Biochemist: The target is a YcxB family protein from Radiobacillus deserti, possibly one domain of it. What is the site like?

Structural biologist: It is a largely hydrophobic helical surface, plus strands carrying charged residues. Every structure and binding verdict here comes from computation, not experiment.

Biochemist: The target sequence is: MVESVNFKYVPLKRWKKEGSSHLFYVMLGMATFYISAKNEGTISMLLFITSGSLFLSGLYHAIYYFRLPDKDYVRINDAEIIIYRGSFSKKRILFSKISKAVEMDRKIVIHIGSPYYEEIIYTEWLSEADVRVLRRELFQKVPEEAIK

The starting 76-residue minibinder is: HHEEEEEEEEDEAEAERRRRMRARFMRMLTAALLALLVILNLAQADENRDRNPEVARENTALAVAALVALIVQLNQ

Co-folded model of the target and the binder:
Amino acid sequence: MVESVNFKYVPLKRWKKEGSSHLFYVMLGMATFYISAKNEGTISMLLFITSGSLFLSGLYHAIYYFRLPDKDYVRINDAEIIIYRGSFSKKRILFSKISKAVEMDRKIVIHIGSPYYEEIIYTEWLSEADVRVLRRELFQKVPEEAIK
Amino acid sequence: HHEEEEEEEEDEAEAERRRRMRARFMRMLTAALLALLVILNLAQADENRDRNPEVARENTALAVAALVALIVQLNQ
């Protein structure tokens, strides 16, 4: 049994594309913000607010996507599996509450017994080596109906 | 007997659905901001057309850039 195993987000081209798109929103927001300052009136004020909002939102998301490969996605220890969904969200699932884990195309679905609900691990967000290790750890601790 | 457990399942399912709706809402908010930039830049270009034609051209270029960004974002 491992004390704790961390699986990070794999560096996908998708994360770079998302980060770059948001950088474009940052640049568009800055340019519009600058131009809005050359004018006065209601339209200029609305442009100022709208472009500022786009700039801040774009900056936040660009940093988020460019930093994803540095962040943990899944952590497994002796008693539980932890799934990180963004900067402020995590789910803890005790192995004693898992009734089964089913691997589907591009995901592993974890079924929690009473009360019944599901959590999803997207295997496309992990390297192939990490998926093999994750699958092995889950198989050792819960029964599985299907694993490819 | 197990009616309380059914309520807990529905509460967790609702929480996941709310999370998905928030994500969809944030993407729609970005699209709305881009659409507003298109509309507002074109409106300001019209105001600037006679007095500040150089600024009107800048507004128009920014409206076109925002429209391209909006189209790309909607196709994701």

The first candidate has L33K and N59E. Binder L33 rests on target S53 and L54, while N59 grazes I35. Would ordering it give me a better binder?

Structural biologist: No, a far worse one, as predicted. No reliable pose emerges. Two new charges near hydrophobic surface may be costly, but their effects can't be separated.

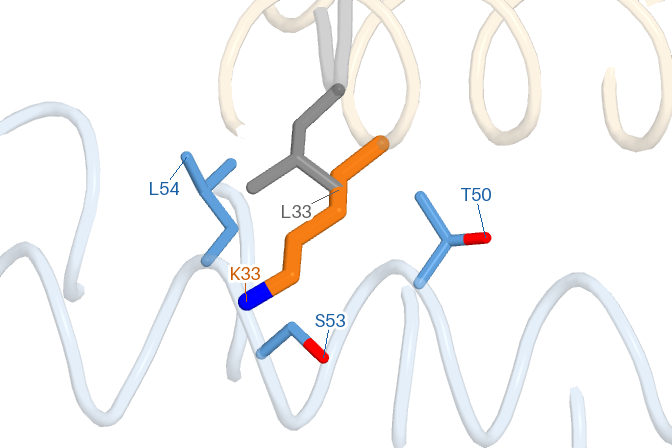
L33K overlaid on the earlier pose near T50, S53 and L54, with the old side chain gray, the new orange and target residues blue. In every panel, a dashed line is a polar contact in that particular model; the description keeps to bonds found in a majority of the models.

Biochemist: Judge A43D with N48L. Binder A43 contacts target I43, and N48 hydrogen-bonds to N39. Does binding drop?

Structural biologist: Yes, predicted binding drops sharply, with no dependable pose. Charge against isoleucine or the missing hydrogen bond could be responsible.

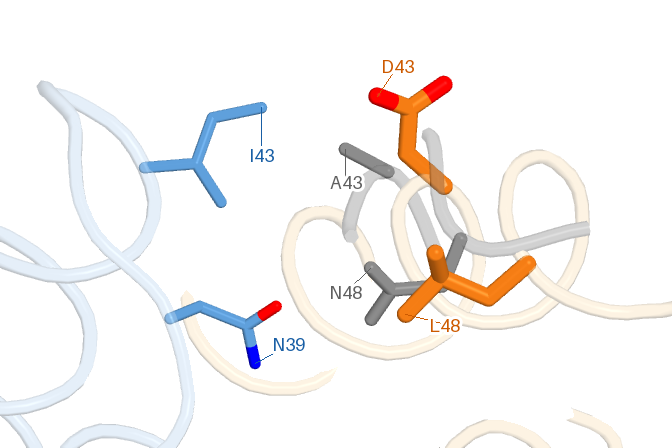
N48L and A43D overlaid on the earlier pose near target N39 and I43.

Biochemist: Binder V55 skims target I35, K38 and N39. With V55Y, which way would binding move?

Structural biologist: Probably nowhere; the prediction stays flat. Tyrosine lies against K38, and binder E16 pairs with target R85, without evident benefit.

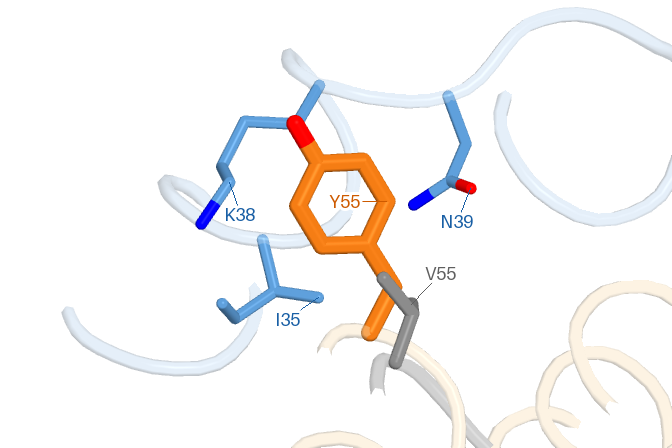
V55Y with target I35, K38 and N39.

Biochemist: Binder E9 has no stable contact, and N41 brushes target T32 and L47. Is E9L with N41Y worth pursuing?

Structural biologist: No, it is predicted to bind much worse, and its placement is uncertain. Tyrosine may crowd the interface, though E9L could contribute.

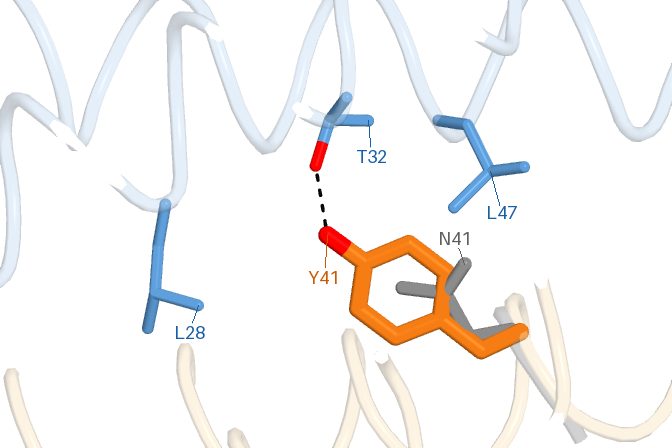
N41Y with target L28, T32 and L47.

Biochemist: Binder L40 sits against target L46 and L47. Would L40W bind weaker or stronger?

Structural biologist: Much weaker, most likely. The model finds no convincing pose, suggesting tryptophan is too bulky there.

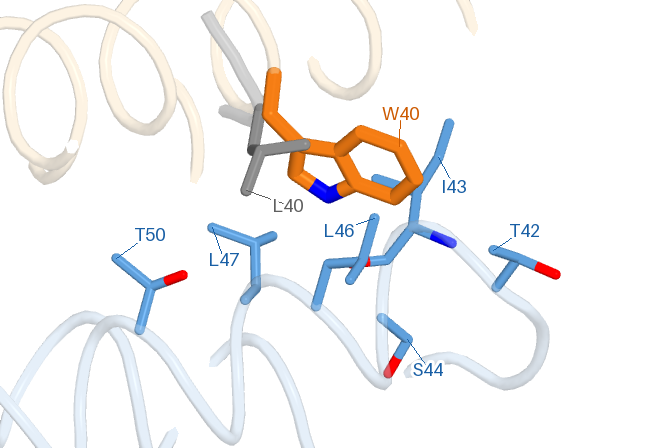
L40W overlaid on the earlier pose near target I43, L46 and L47.

Biochemist: Binder Q73 only just reaches target Y25. Would ordering Q73V get me a better binder?

Structural biologist: No, an equivalent one by prediction. Valine settles against Y25 while binder L34 loses that contact, perhaps an even trade. The starting sequence remains the working design.

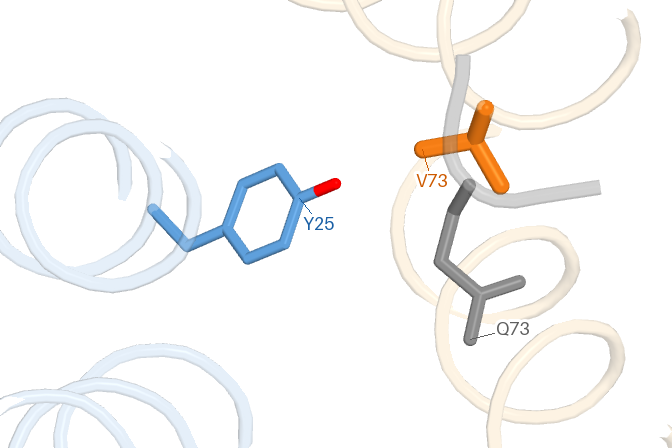
Q73V with target Y25.

Biochemist: Judge L33K, V55L and Q73V together, at the positions facing target S53 and L54, the I35 region, and Y25. Does binding drop?

Structural biologist: No, predicted binding climbs, and this becomes the working design. K33 hydrogen-bonds to S53 and S57 while retaining L54, L55 meets I35 and K38, and V73 covers Y25. Binder E8 and E12 gain polar contacts, although E58 loses its salt bridge to K38. Lysine plausibly suits a spot where serines adjoin a leucine, but no single mutation can take the credit.

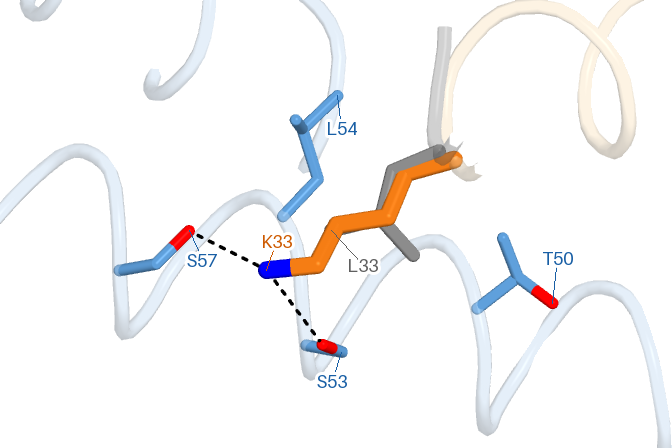
L33K with target T50, S53, L54 and S57.

Biochemist: Binder M26 grazes target H61, and N59 grazes I35 and L47. If the working design acquires M26E and N59E, where does binding go?

Structural biologist: Steeply downward, the model expects, with no trustworthy pose. N59E now appears in two poor candidates, but never alone.

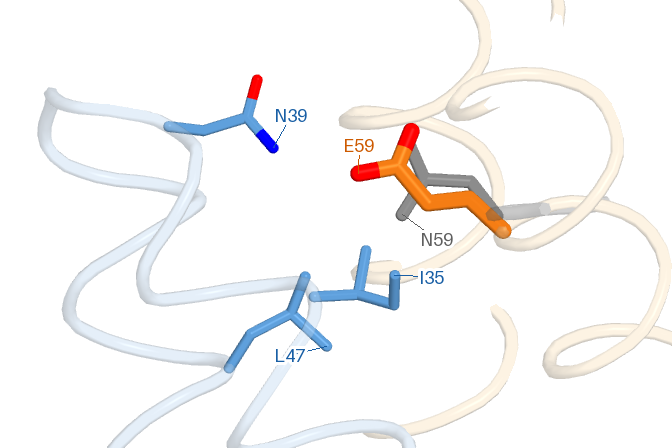
N59E overlaid on the earlier pose near target I35, N39 and L47.

Biochemist: Binder L34 lightly touches target Y25, L28 and L54. Is L34M worth pursuing?

Structural biologist: No, it is predicted to bind worse. Methionine engages all three, but binder K33 loses L54, L37 loses S51, and E12 loses its backbone hydrogen bond to E118. The longer side chain may displace its neighbors.

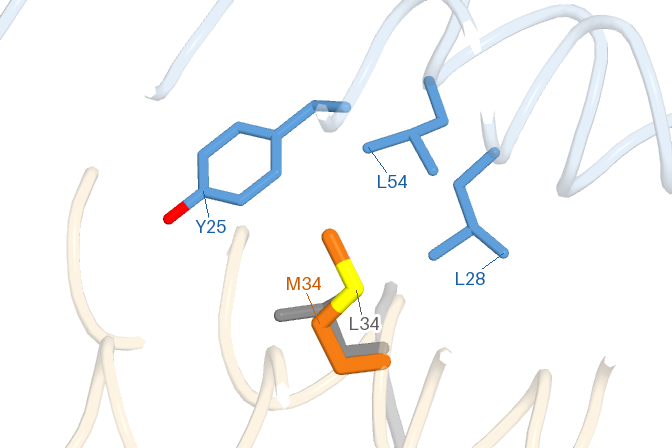
L34M with target Y25, L28 and L54.

Biochemist: Take L40I, N41Y and V73K. Binder L40 contacts target L46 and L47, N41 skims T32 and L47, and V73 contacts Y25. Weaker or stronger?

Structural biologist: Far weaker in the prediction, without a settled pose. N41Y is again a suspect, but so are branching at 40 and charge at 73.

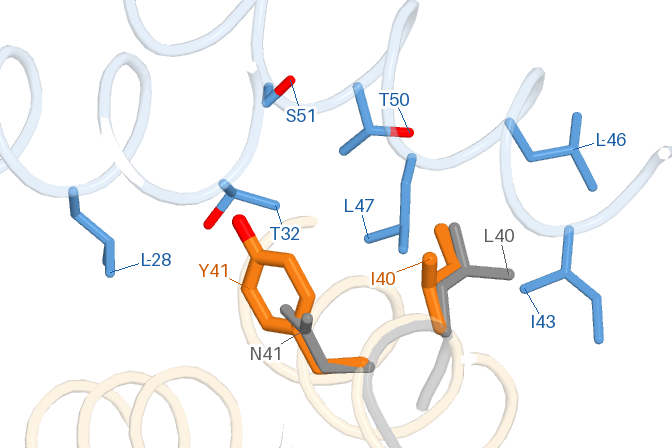
L40I and N41Y overlaid on the earlier pose near target T32, L46 and L47.

Biochemist: Binder E58 leans on target I35. Would ordering E58I give me a better binder?

Structural biologist: No, the computed result is equivalent. Isoleucine keeps the same contact, so added hydrophobicity apparently buys nothing.

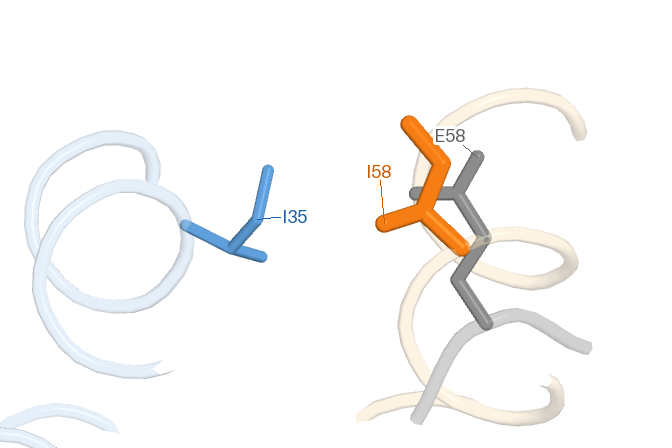
E58I with target I35.

Biochemist: Judge E58Q, at that same I35 contact. Does binding drop?

Structural biologist: No, predicted binding holds steady. Glutamine also rests on I35, suggesting the charge is dispensable. The working design keeps E58.

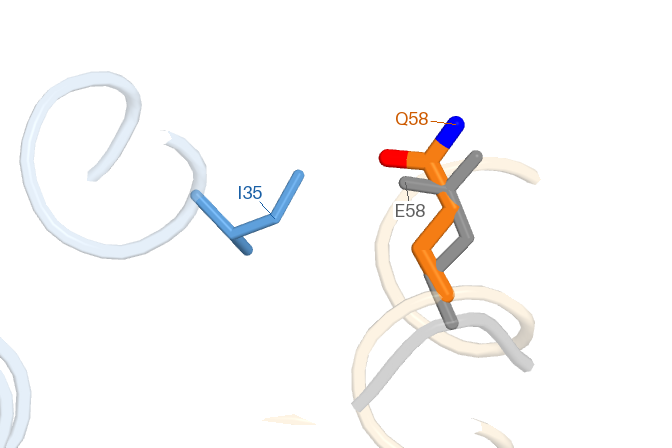
E58Q with target I35.

Biochemist: Binder L34 brushes target Y25, L28 and L54, while L37 nestles against L28, T50 and S51. Which way would L34W with L37P move binding?

Structural biologist: Far downward, most likely; the model can't place it reliably. Proline could disrupt the first helix, and tryptophan could overcrowd it.

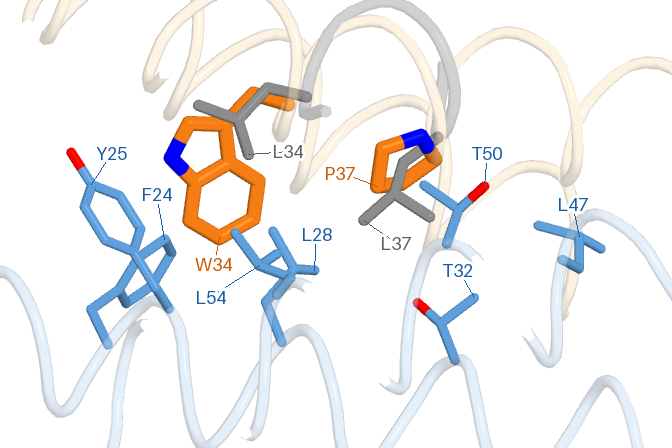
L37P and L34W overlaid on the earlier pose near target Y25, L28, T50 and L54.

Biochemist: Binder L36 contacts target T50. Is L36Y worth pursuing?

Structural biologist: No, predicted binding is much worse, with no credible pose. The rigid ring may not fit where leucine does.

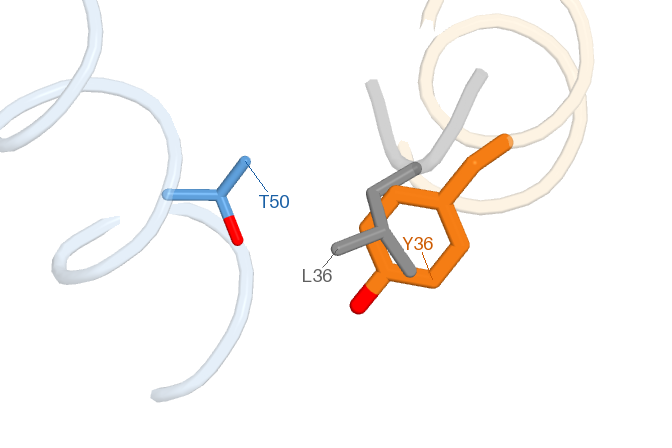
L36Y overlaid on the earlier pose near target T50.

Biochemist: Binder A13, in a loop, has no lasting contact, and A65 just reaches target F24 and L28. Would A13T with A65I bind weaker or stronger?

Structural biologist: Stronger, the model predicts, and both enter the working design. T13 meets target E118 and I120, binder E16 also reaches I120, and I65 rests on F24. Modestly larger side chains may fill gaps at either place.

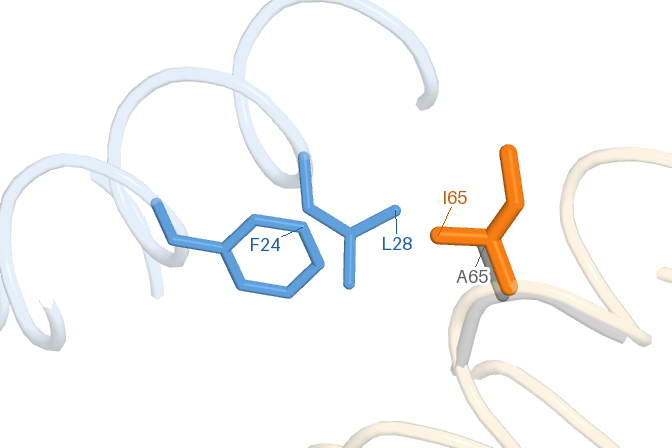
A65I with target F24 and L28.

Biochemist: Binder T30 contacts target Y25. Q44 contacts N39, I43 and L47 and hydrogen-bonds to the S44 backbone. Would ordering T30W with Q44F give me a better binder?

Structural biologist: No, a far worse one, by prediction. W30 spreads across Y25, L54, H61 and nearby residues, and F44 keeps its neighbors but cannot make that hydrogen bond. Binder R19 and K33 lose hydrogen bonds to Y122 and S53, and A43 loses I43. The rings may push the interface out of register.

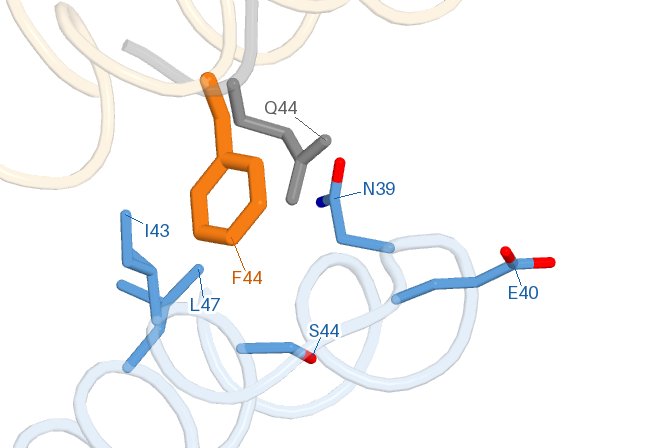
Q44F with target N39, I43, S44 and L47.

Biochemist: Judge R19D. Binder R19 lies against target Y122 and hydrogen-bonds to it, close to R85. Does binding drop?

Structural biologist: No, predicted binding climbs, so the working design takes it. D19 keeps both Y122 interactions and forms a salt bridge with R85, probably turning repulsion into attraction. Binder E14 and R18 also gain hydrogen bonds to E118, and A15 meets E119.

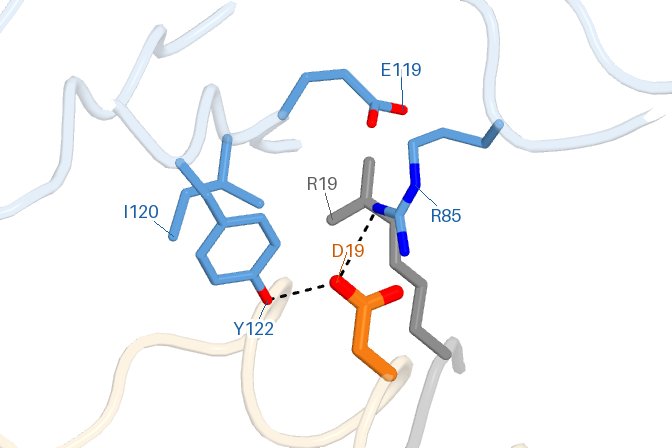
R19D with target R85, E119, I120 and Y122.

Biochemist: Consider K33R, Q44L and N59E. Binder K33 hydrogen-bonds to target S53 and S57, Q44 bonds to the S44 backbone amid N39, I43 and L47, and N59 skims I35 and L47. Where would binding move?

Structural biologist: Probably nowhere; the prediction is flat. R33 keeps S53 and L54 but loses S57, and L44 retains only N39 and I43. E59 touches I35 and hydrogen-bonds to N39, while binder E58 regains K38. Gains may offset losses, and N59E is evidently tolerable in this company.

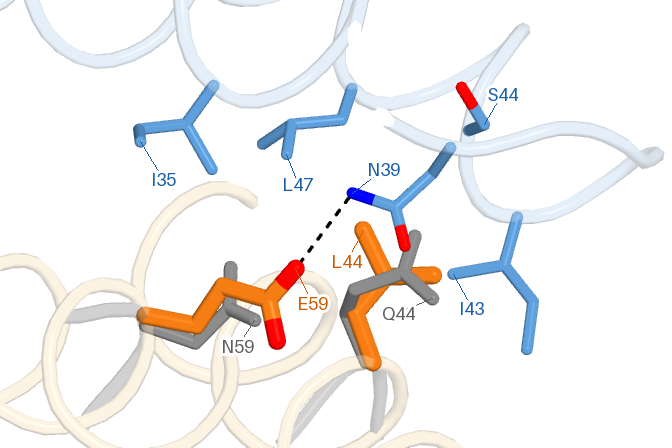
Q44L and N59E with target I35, N39, I43, S44 and L47.

Biochemist: Which design is best overall?

Structural biologist: The one carrying A13T, R19D, L33K, V55L, A65I and Q73V, with a confidently modelled interface and far better predicted binding than the start.

Its sequence is: HHEEEEEEEEDETEAERRDRMRARFMRMLTAAKLALLVILNLAQADENRDRNPELARENTALAVIALVALIVVLNQ

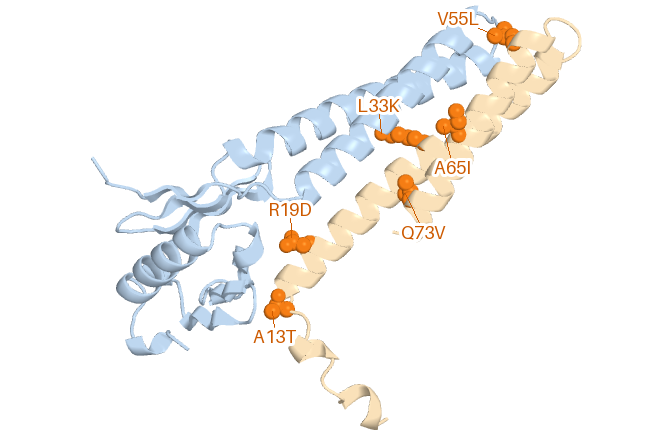
The final complex, with the target pale blue, the binder pale orange and mutated side chains as orange spheres.

Biochemist: What does this target want from a binder?

Structural biologist: The predictions favor aliphatic side chains against its helices: binder L36, L37 and L40 along target L28, L46, L47 and T50, L55 and L62 around I35, and I65 and A69 on F24. They favor keeping T30 on Y25 and a small A43 on I43.

Hydrogen-bonding side chains suit the polar spots, with binder K33 at target S53 and S57, Q44 at the S44 backbone, and N48 at N39. On the strands, the predictions favor complementary charges: binder D19 with target R85, E16 with K107, and R18 with E119. Of these, only D19 has support from a single mutation. Position 58 appears tolerant.

They disfavor large aromatics at binder 36 and 40, methionine at 34, and a positive charge facing R85. Aromatics at 30, 34, 41 and 44 and proline at 37 also look risky, though each appears only alongside other mutations.